Client: A phenylalanine sits on a helix at this site, with charged residues farther along the surface. It belongs to the TerB family tellurite resistance protein from Alistipes indistinctus. How does my antibody Fv meet it?

Target: MLKLFTKSTRNQNSEVDQFYSQFSEEQKAAIICNLFVMMAADGNLHGNEKNLLNSICDSFSMPLEDIAVTKLARKGAEYASTILNDMELSQKEWYIMLLYSMIYADGHADEEEIDLLIHLAEQIGVSQEQCAKIIEKSISIMNQFIK

Starting design: VH: DVQLQESGPSLVKPSQTLSLTCSVTGDSVTRNAWSWIRKFPGNRLEYMGYVDDEGDTFYNPSLKSRISITRDTSKNQYYLDLNSVTTEDTATYYCANDPGDYWGQGTLVTVSA VL: DIVLTQSPATLSVTPGNSVSLSCRASQSINAYLHWYQQKSHESPRLLIKYAFDLESGIPSRFRGRGRGTRFRLSINSVETEDFGMYFCQQVASDLQTFGGGTKLEIK

Predicted starting complex, target first:
Amino acid sequence: MLKLFTKSTRNQNSEVDQFYSQFSEEQKAAIICNLFVMMAADGNLHGNEKNLLNSICDSFSMPLEDIAVTKLARKGAEYASTILNDMELSQKEWYIMLLYSMIYADGHADEEEIDLLIHLAEQIGVSQEQCAKIIEKSISIMNQFIK
Amino acid sequence: DVQLQESGPSLVKPSQTLSLTCSVTGDSVTRNAWSWIRKFPGNRLEYMGYVDDEGDTFYNPSLKSRISITRDTSKNQYYLDLNSVTTEDTATYYCANDPGDYWGQGTLVTVSA
Amino acid sequence: DIVLTQSPATLSVTPGNSVSLSCRASQSINAYLHWYQQKSHESPRLLIKYAFDLESGIPSRFRGRGRGTRFRLSINSVETEDFGMYFCQQVASDLQTFGGGTKLEIK
């Protein structure tokens, strides 16, 4: 799961570096901000969730405490999502898969977490139907790593 | 590491302007947001406002146009000016970074005739 | 303004026992809540960031939890150095606000 979203352990692949470099600094901050909102959805800290958040922050070279992230936090997740609406479709799919992976990181995905994911997807122009297909793709990919 | 130190008068008369300085070491005032917070007698904390990395400010509406927060990037300092003070402005004044992991020692300012 | 209500106002505890302090927000602040300890004649000391992230150098007996409008700070096996004031702060808006504090004192 973490290997799908990070370069922290071994990253000599220029395509992965190029993918992360395509996000603007404001987009990186918005992704971190909303990833934190998803992580905090159940009100408890789990080790796998923290590891995923830290790995994304490392990949973006942007800690959670960065002023760009802090400014967006004060404006809220809806405003942060307006920044992400301009992403390419492949970036939006990656982002939704990332948010779903945060939900699944503790091995539990309840309806409130899924509803929040669908809400955030709609805010970036991804319909509930498109979001469901992305979630199905995410589950398929995760099952390949399990097996 | 990062250190913050308040300086300024400990006694101010009513109707005057309270002026405080925060000296920052270990970080640049242009790289973070920097806040003023005060603690009233009775342990009530009030957030006064900030100046951010771009020099933009936010002020607590309860202080309206009485407050000004500025900075001097060459001295690595930022400042609080609070106009038209009353005895109700008597408090310990703190400077702090955002998100609040570094605070100054605090300086007690008494407003008294 | 987002109002933070801390309870109880005073909590008396024998060292070695565990306690839980409450902070309630008047509207959802997600997890944008910090916890501070302040001892007499000292500056506030950041304990926990973003509801549950323990600040470097803070003992693991401190734990934060909660989201939305209800938050708790737990201290397992209170030590004598833990007595003092505890404040919550919301950082979800530009107008940041603090709770009224909980005094933790020896029983």
């Amino acid at each position: 799961m973490l290997k799908l979203f990070t370069k922290s352990t071994r990253n000599q692949n220029s395509e992965v570096d190029q993918f992360y470099s395509q996000f603007s600094e404001e987009q990186k901050a918005a992704i971190i901000c909303n990833l934190f909102v998803m992580m905090a959805a159940d009100g408890n800290l789990h080790g796998n969730e923290k590891n995923l958040l830290n790995s994304i922050c490392d990949s973006f070279s942007m800690p959670l405490e960065d002023i760009a992230v802090t400014k967006l936090a004060r404006k809220g997740a809806e405003y942060a999502s307006t920044i992400l609406n301009d992403m390419e479709l492949s970036q939006k799919e990656w982002y939704i898969m990332l948010l779903y992976s945060m939900i699944y990181a503790d091995g539990h995905a309840d309806e409130e977490e899924i509803d929040l994911l669908i809400h955030l997807a709609e805010q970036i122009g991804v319909s509930q139907e498109q979001c469901a297909k992305i979630i199905e793709k995410s589950i398929s990919i995760m099952n390949q790593f399990i097996k | 590491d990062v250190q913050l130190q308040e300086s300024g008068p400990s006694l101010v008369k009513p109707s005057q302007t309270l002026s405080l300085t925060c000296s920052v070491t270990g970080d640049s005032v242009t790289r973070n947001a920097w806040s003023w917070i005060r603690k009233f007698p009775g342990n009530r904390l009030e957030y006064m406002g900030y100046v951010d990395d771009e020099g933009d400010t936010f002020y607590n509406p309860s202080l309206k146009s009485r407050i000004s927060i500025t900075r001097d990037t060459s001295k690595n300092q930022y400042y609080l000016d609070l106009n038209s003070v009353t005895t109700e402005d008597t408090a310990t004044y703190y400077c702090a970074n955002d998100p609040g992991d570094y605070w100054g020692q605090g300086t007690l300012v008494t407003v008294s005739a | 303004d987002i109002v933070l209500t801390q309870s109880p106002a005073t909590l008396s505890v024998t060292p070695g026992n565990s306690v839980s302090l409450s902070c309630r927000a008047s509207q959802s602040i997600n997890a944008y809540l910090h916890w501070y300890q302040q001892k007499s004649h000292e500056s506030p000391r950041l304990l926990i960031k973003y509801a549950f992230d323990l600040e470097s150098g803070i003992p693991s007996r401190f734990r934060g939890r909660g989201r939305g409008t209800r938050f708790r700070l737990s201290i397992n096996s209170v030590e004598t150095e833990d007595f003092g004031m505890y404040f919550c702060q919301q950082v979800a808006s530009d107008l940041q606000t603090f709770g009224g504090g909980t005094k933790l004192e020896i029983k």

Consultant: Every structure and binding effect we discuss is inferred by computation, not observed in an experiment. Numbering runs sequentially along each chain, with no antibody scheme.

That residue is target Phe36, and light Ala31, Tyr32, Tyr50 and Phe52 gather around it. The heavy chain supplies acids: Asp52, Asp53 and Glu54 form salt bridges with target Lys71, and Asp98 with target Arg74. Light Lys49 pairs with target Glu65, and light Asp53 with target Lys50.

Client: What happens in the first round, with heavy D52Q + D53L?

Consultant: Predicted affinity decreases sharply, so the starting design remains the current lead. Both aspartates pair with target Lys71, and heavy Asp53 also rests against target Ile67. The variant cannot be placed reliably, so its contacts are unknown. Removing negative charge beside the lysine is a plausible cause.

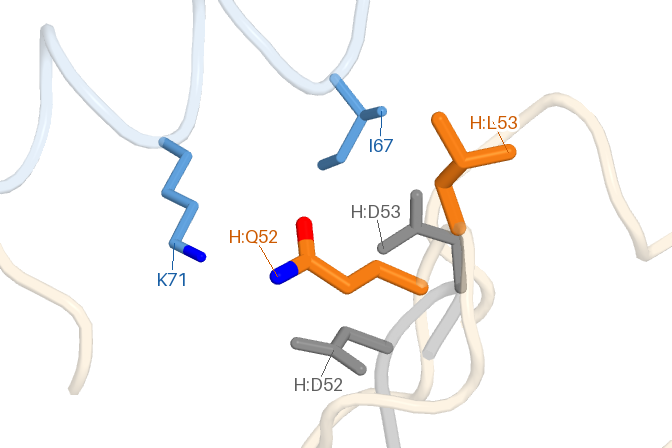
Heavy D52Q + D53L near target Ile67 and Lys71, with old side chains gray, new ones orange and target residues blue. Each close-up shows one of several predicted models, with close polar atoms joined by dashes; a bond that most other predictions lack is treated as absent in the text.

Client: And heavy P99N?

Consultant: It is predicted to be beneficial and becomes the current lead. In CDR-H3, the proline only grazes target Glu65, whereas asparagine lies against it and hydrogen-bonds to its backbone. Closer contact may explain the gain, as may release from proline's rigid ring.

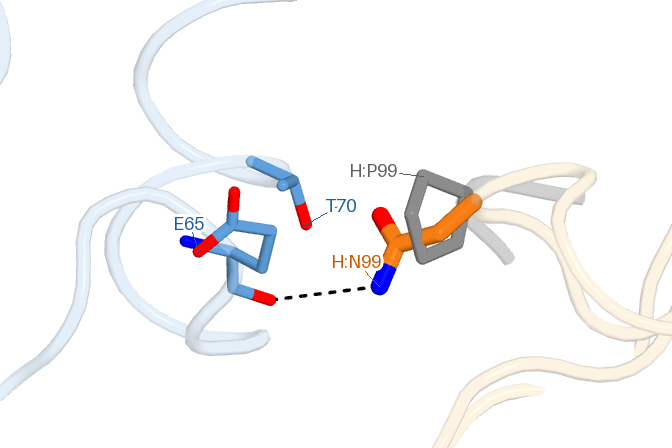
Heavy P99N with target Glu65 and Thr70.

Client: What about heavy D53W + light S93A?

Consultant: Predicted affinity decreases greatly, and neither change is kept. Heavy Asp53 contacts target Ile67 and Lys71, while light Ser93 hardly reaches target Arg74. No trustworthy arrangement emerges for the variant. I suspect the exchange of an acid for a bulky ring, though the pair does not isolate it.

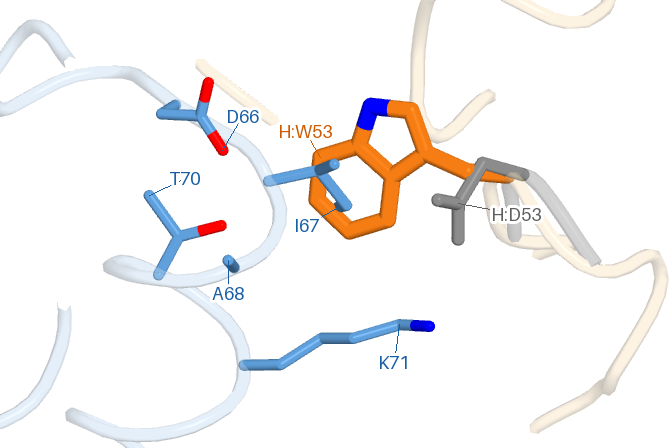
Heavy D53W, laid onto the earlier design's pose, near target Ile67, Thr70 and Lys71.

Client: How does light A31T + F52V fare?

Consultant: The pair is predicted to be strongly deleterious and is dropped. In the current lead, light Ala31 touches target Phe36, and light Phe52 meets target Asn44 and Leu45. The variant's position is uncertain. Branched threonine might crowd the target's ring, or valine might be too short to reach its loop.

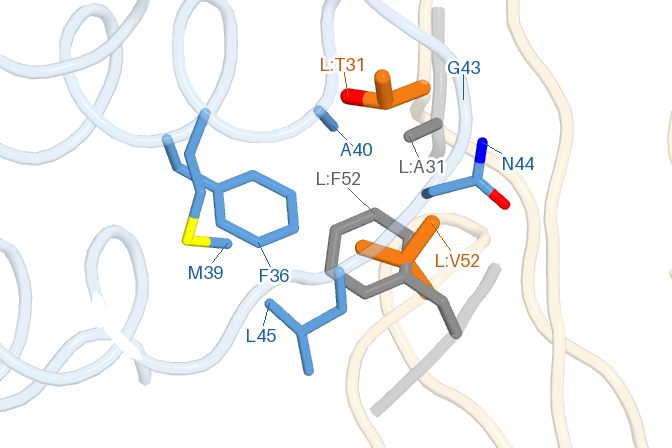
Light A31T + F52V among target Phe36, Asn44 and Leu45.

Client: What does light N30Y + A92N do?

Consultant: Predicted affinity increases, and both changes carry forward. Light Asn30 has no consistent partner, but tyrosine reaches target Val37 and Ala40, nonpolar side chains that suit a ring. Light Ala92 only brushes target Ala73 and Arg74, while asparagine hydrogen-bonds to the Ala73 backbone. Elsewhere, light Tyr50 gains contact with target Glu65, and light Phe52 loses target Asn44. Either change could supply the benefit.

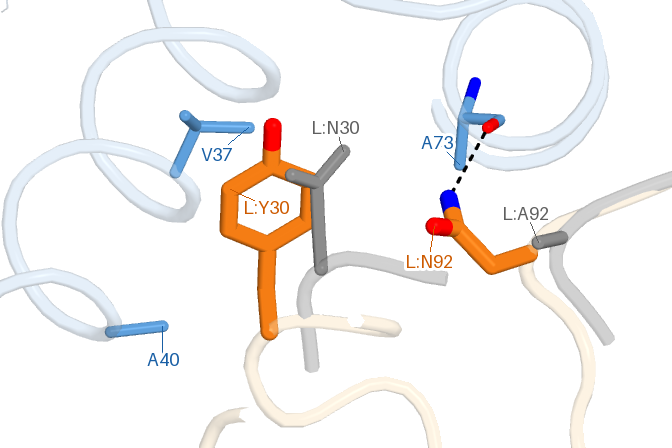
Light N30Y + A92N with target Val37, Ala40 and Ala73.

Client: And heavy D98G + light N92D?

Consultant: This brings a large decrease in predicted affinity, so the current lead stands. Glycine gives up the salt bridge to target Arg74. Aspartate lacks asparagine's side-chain hydrogen-bond donor, and the bond to target Ala73 disappears. Light Asp94 picks up the arginine, apparently without making up for those losses.

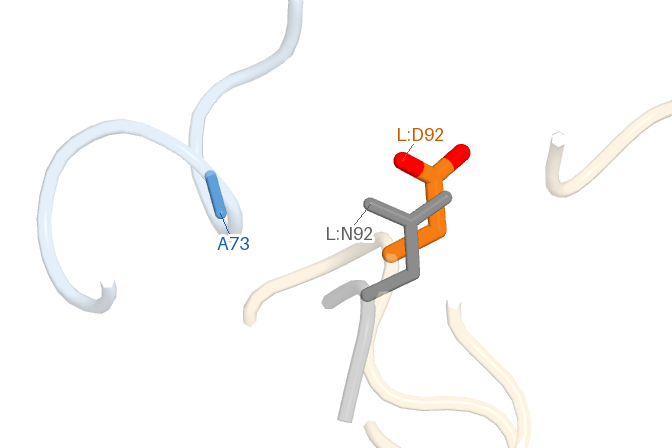
Light N92D beside target Ala73.

Client: What comes of light S93L + D94G?

Consultant: It is predicted to be highly deleterious and is set aside. Old and new residues alike only skim the target around Arg74. Their neighbor, light Asn92, trades its bond to target Ala73 for contact with target Thr70 and a backbone bond to Arg74. CDR-L3 may be rearranging, but the contacts do not explain so large a loss.

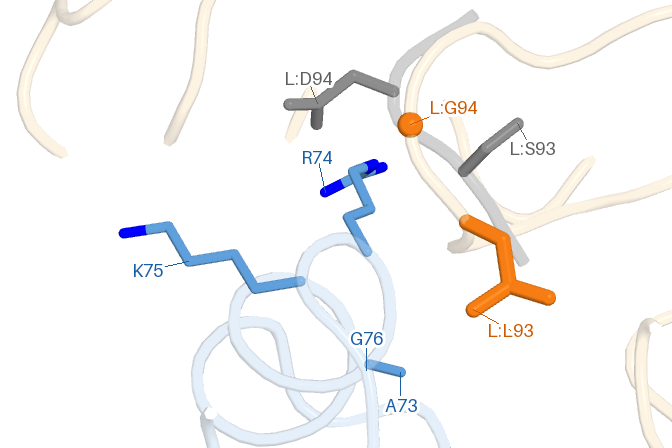
Light S93L + D94G near target Ala73, Arg74 and Lys75.

Client: How about light Y30F + K49H?

Consultant: Predicted affinity decreases, leaving the current lead in place. Phenylalanine keeps the tyrosine's contact with target Val37 but loses Ala40. Histidine, usually uncharged, touches target Glu65 without the lysine's salt bridge, and light Tyr50 loses that glutamate too. Both changes could contribute.

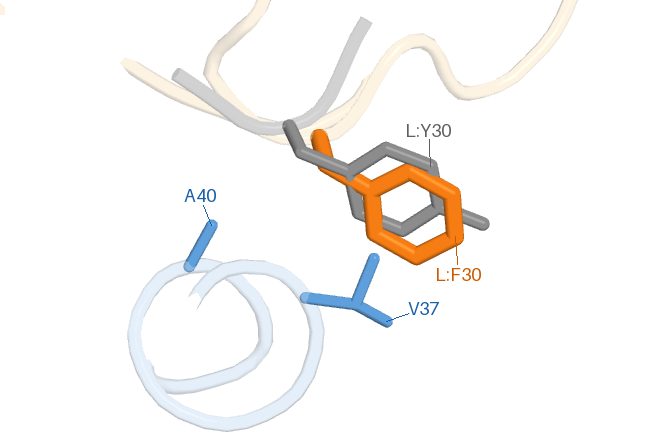
Light Y30F with target Val37 and Ala40.

Client: What is the outcome of heavy D98S + N99R?

Consultant: This round is predicted to be deleterious, and neither change stays. Serine loses the salt bridge to target Arg74, which light Asp94 again takes up. The new arginine leans on target Glu65 without asparagine's backbone bond, and light Lys49 loses its bridge there. Placing a positive charge near an acid does not guarantee an extra ion pair.

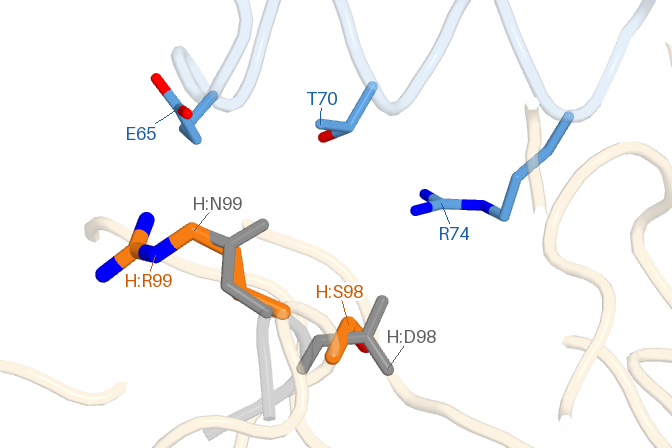
Heavy D98S + N99R with target Glu65, Thr70 and Arg74.

Client: And heavy N99L alone?

Consultant: It is predicted to be neutral, so asparagine stays. Leucine replaces the backbone hydrogen bond with simple packing against target Glu65. Meanwhile, heavy Asp98 bonds to target Thr70, and light Asp94 pairs with target Arg74. The asparagine's bond therefore seems replaceable, and its earlier advantage may owe more to fit or to removing proline.

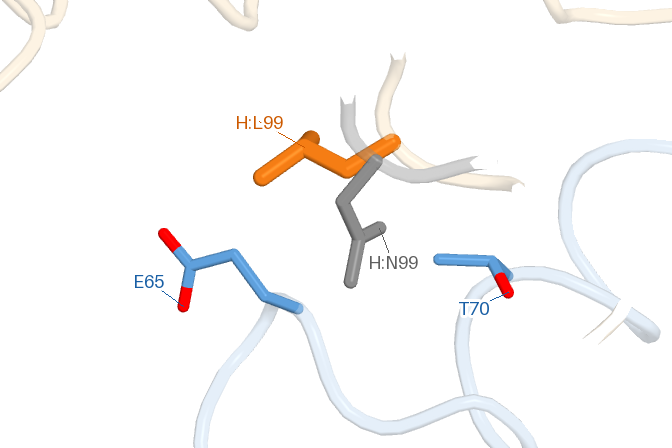
Heavy N99L beside target Glu65 and Thr70.

Client: What happens with light Y32W + F52I?

Consultant: Predicted affinity increases, making this the current lead. Tryptophan keeps the tyrosine's contacts with target Phe36 and Ala73 and extends to Leu64, plausibly covering more of that hydrophobic patch. Isoleucine retains the phenylalanine's contact with target Leu45 and adds His46. The credit belongs to the pair.

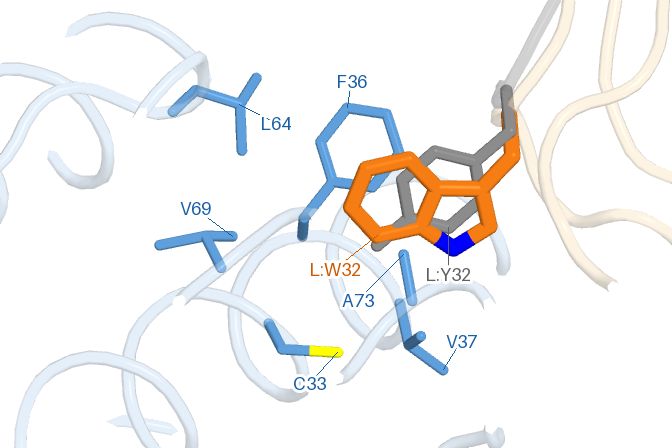
Light Y32W among target Cys33, Phe36, Leu64 and Ala73.

Client: How does heavy Y50I + light N92F turn out?

Consultant: Predicted affinity decreases steeply, and the pair is discarded. Heavy Tyr50 lies against target Arg74, and light Asn92 bonds to target Ala73. The variant has no dependable placement, so I can only infer a cause: isoleucine offers the arginine no aromatic face, and phenylalanine's side chain cannot make that hydrogen bond.

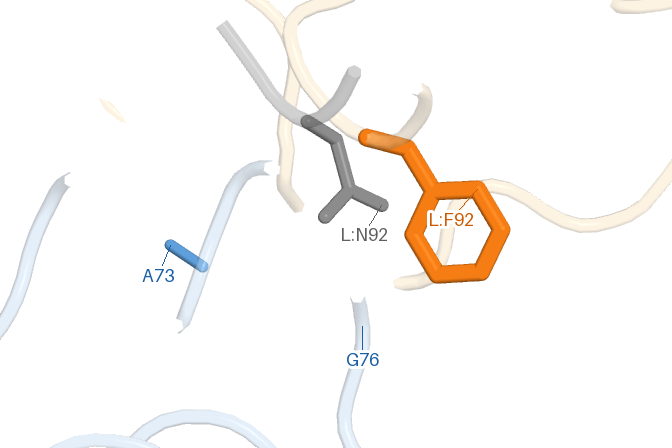
Light N92F near target Ala73 and Gly76.

Client: What about heavy N99D + light S93G?

Consultant: Together they are predicted to be severely deleterious, so the current lead holds. Aspartate loses the backbone bond to target Glu65, perhaps through repulsion between acids, while glycine, like serine, makes only glancing contact. The binder also shifts. Light Tyr30 reaches target Ala77 and Glu78, but heavy Asp52 loses target Lys71, light Ala31 loses target Phe36, and light Trp32 loses target Leu64.

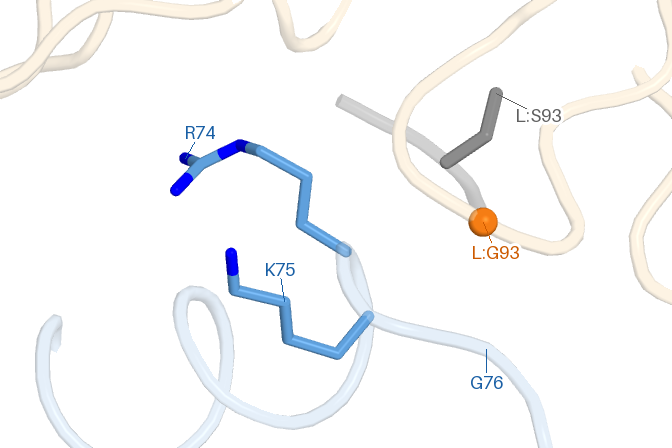
Light S93G with target Arg74, Lys75 and Gly76.

Client: And heavy N99H + light W32I?

Consultant: The decrease in predicted affinity is large, and both are left behind. They replace the asparagine bonded to target Glu65 and the tryptophan spanning target Phe36, Leu64 and Ala73. The new complex is too uncertain to read. Isoleucine probably covers less of the patch, although histidine may also fit poorly.

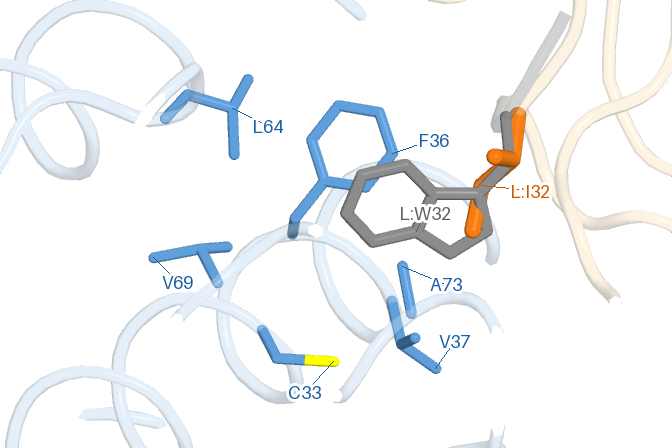
Light W32I, laid onto the earlier design's pose, among target Phe36, Leu64 and Ala73.

Client: What does light N92G + S93F give?

Consultant: It is predicted to be very deleterious and is not adopted. Glycine loses the bond to target Ala73, and phenylalanine, like the serine before it, scarcely meets the target. Light Arg67 gains target Asp42, while light Ile52 loses target His46. The missing bond or a looser loop could be responsible.

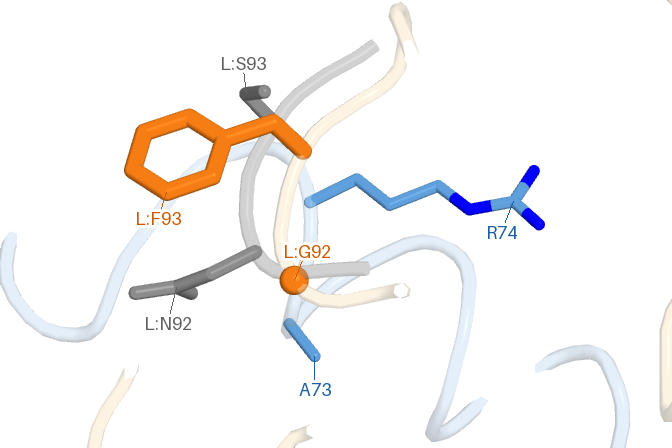
Light N92G + S93F beside target Ala73 and Arg74.

Client: How about heavy S35N + light Y50F?

Consultant: Predicted affinity increases, and both join the current lead. Heavy position 35 has no stable target contact before or after, and light Phe50 meets target Phe36, Leu64 and Glu65 just as tyrosine does. New packing appears elsewhere, between heavy Asp98 and target Ile67 and between light Lys49 and target Glu65. An indirect adjustment is possible, but the changed residues' own contacts do not explain the gain.

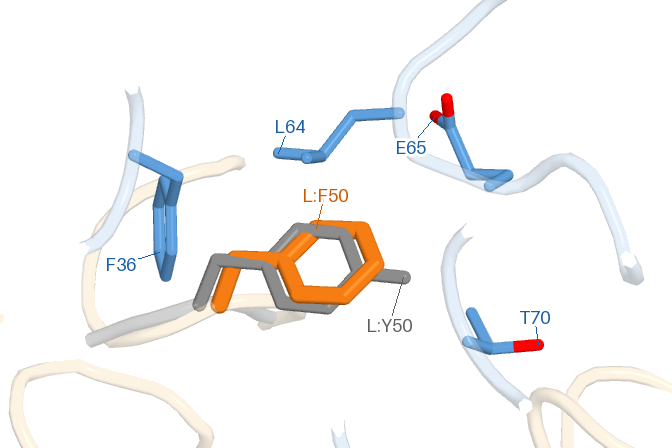
Light Y50F with target Phe36, Leu64 and Glu65.

Client: Which design comes out best overall?

Consultant: That one, carrying heavy S35N + P99N and light N30Y + Y32W + Y50F + F52I + A92N. Its predicted affinity is far above the starting design's, and its interface is modelled with confidence.

Final design: VH: DVQLQESGPSLVKPSQTLSLTCSVTGDSVTRNAWNWIRKFPGNRLEYMGYVDDEGDTFYNPSLKSRISITRDTSKNQYYLDLNSVTTEDTATYYCANDNGDYWGQGTLVTVSA VL: DIVLTQSPATLSVTPGNSVSLSCRASQSIYAWLHWYQQKSHESPRLLIKFAIDLESGIPSRFRGRGRGTRFRLSINSVETEDFGMYFCQQVNSDLQTFGGGTKLEIK

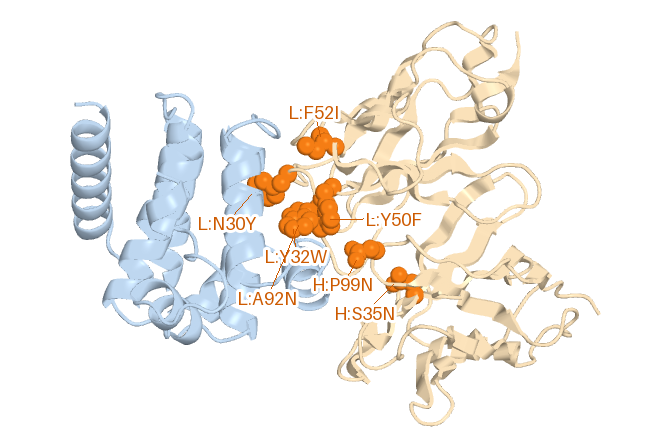
The whole final complex, with the target pale blue, the binder pale orange and side chains that differ from the start as orange spheres.

Client: So what does this target want from a binder?

Consultant: The predictions favor broad hydrophobic cover around target Phe36, Val37 and Leu64, supplied by aromatic light Tyr30, Trp32 and Phe50 alongside small Ala31. Light Ile52 extends that cover to target Leu45 and His46.

They also favor complementary charges: acids at heavy 52, 53 and 54 for target Lys71, at heavy 98 and light 94 for target Arg74, and at light 53 for target Lys50, with light Lys49 facing target Glu65. Light Asn92 and Arg67 hydrogen-bond to the target's backbone, while heavy 99 accepts asparagine or leucine about equally.

The predictions argue against stripping those charges, shrinking light Trp32, replacing light Asn92, putting glycine at light 92 to 94, or placing an acid at heavy 99. These cautions come from paired changes, so each is less certain for a single position than for the combination tried.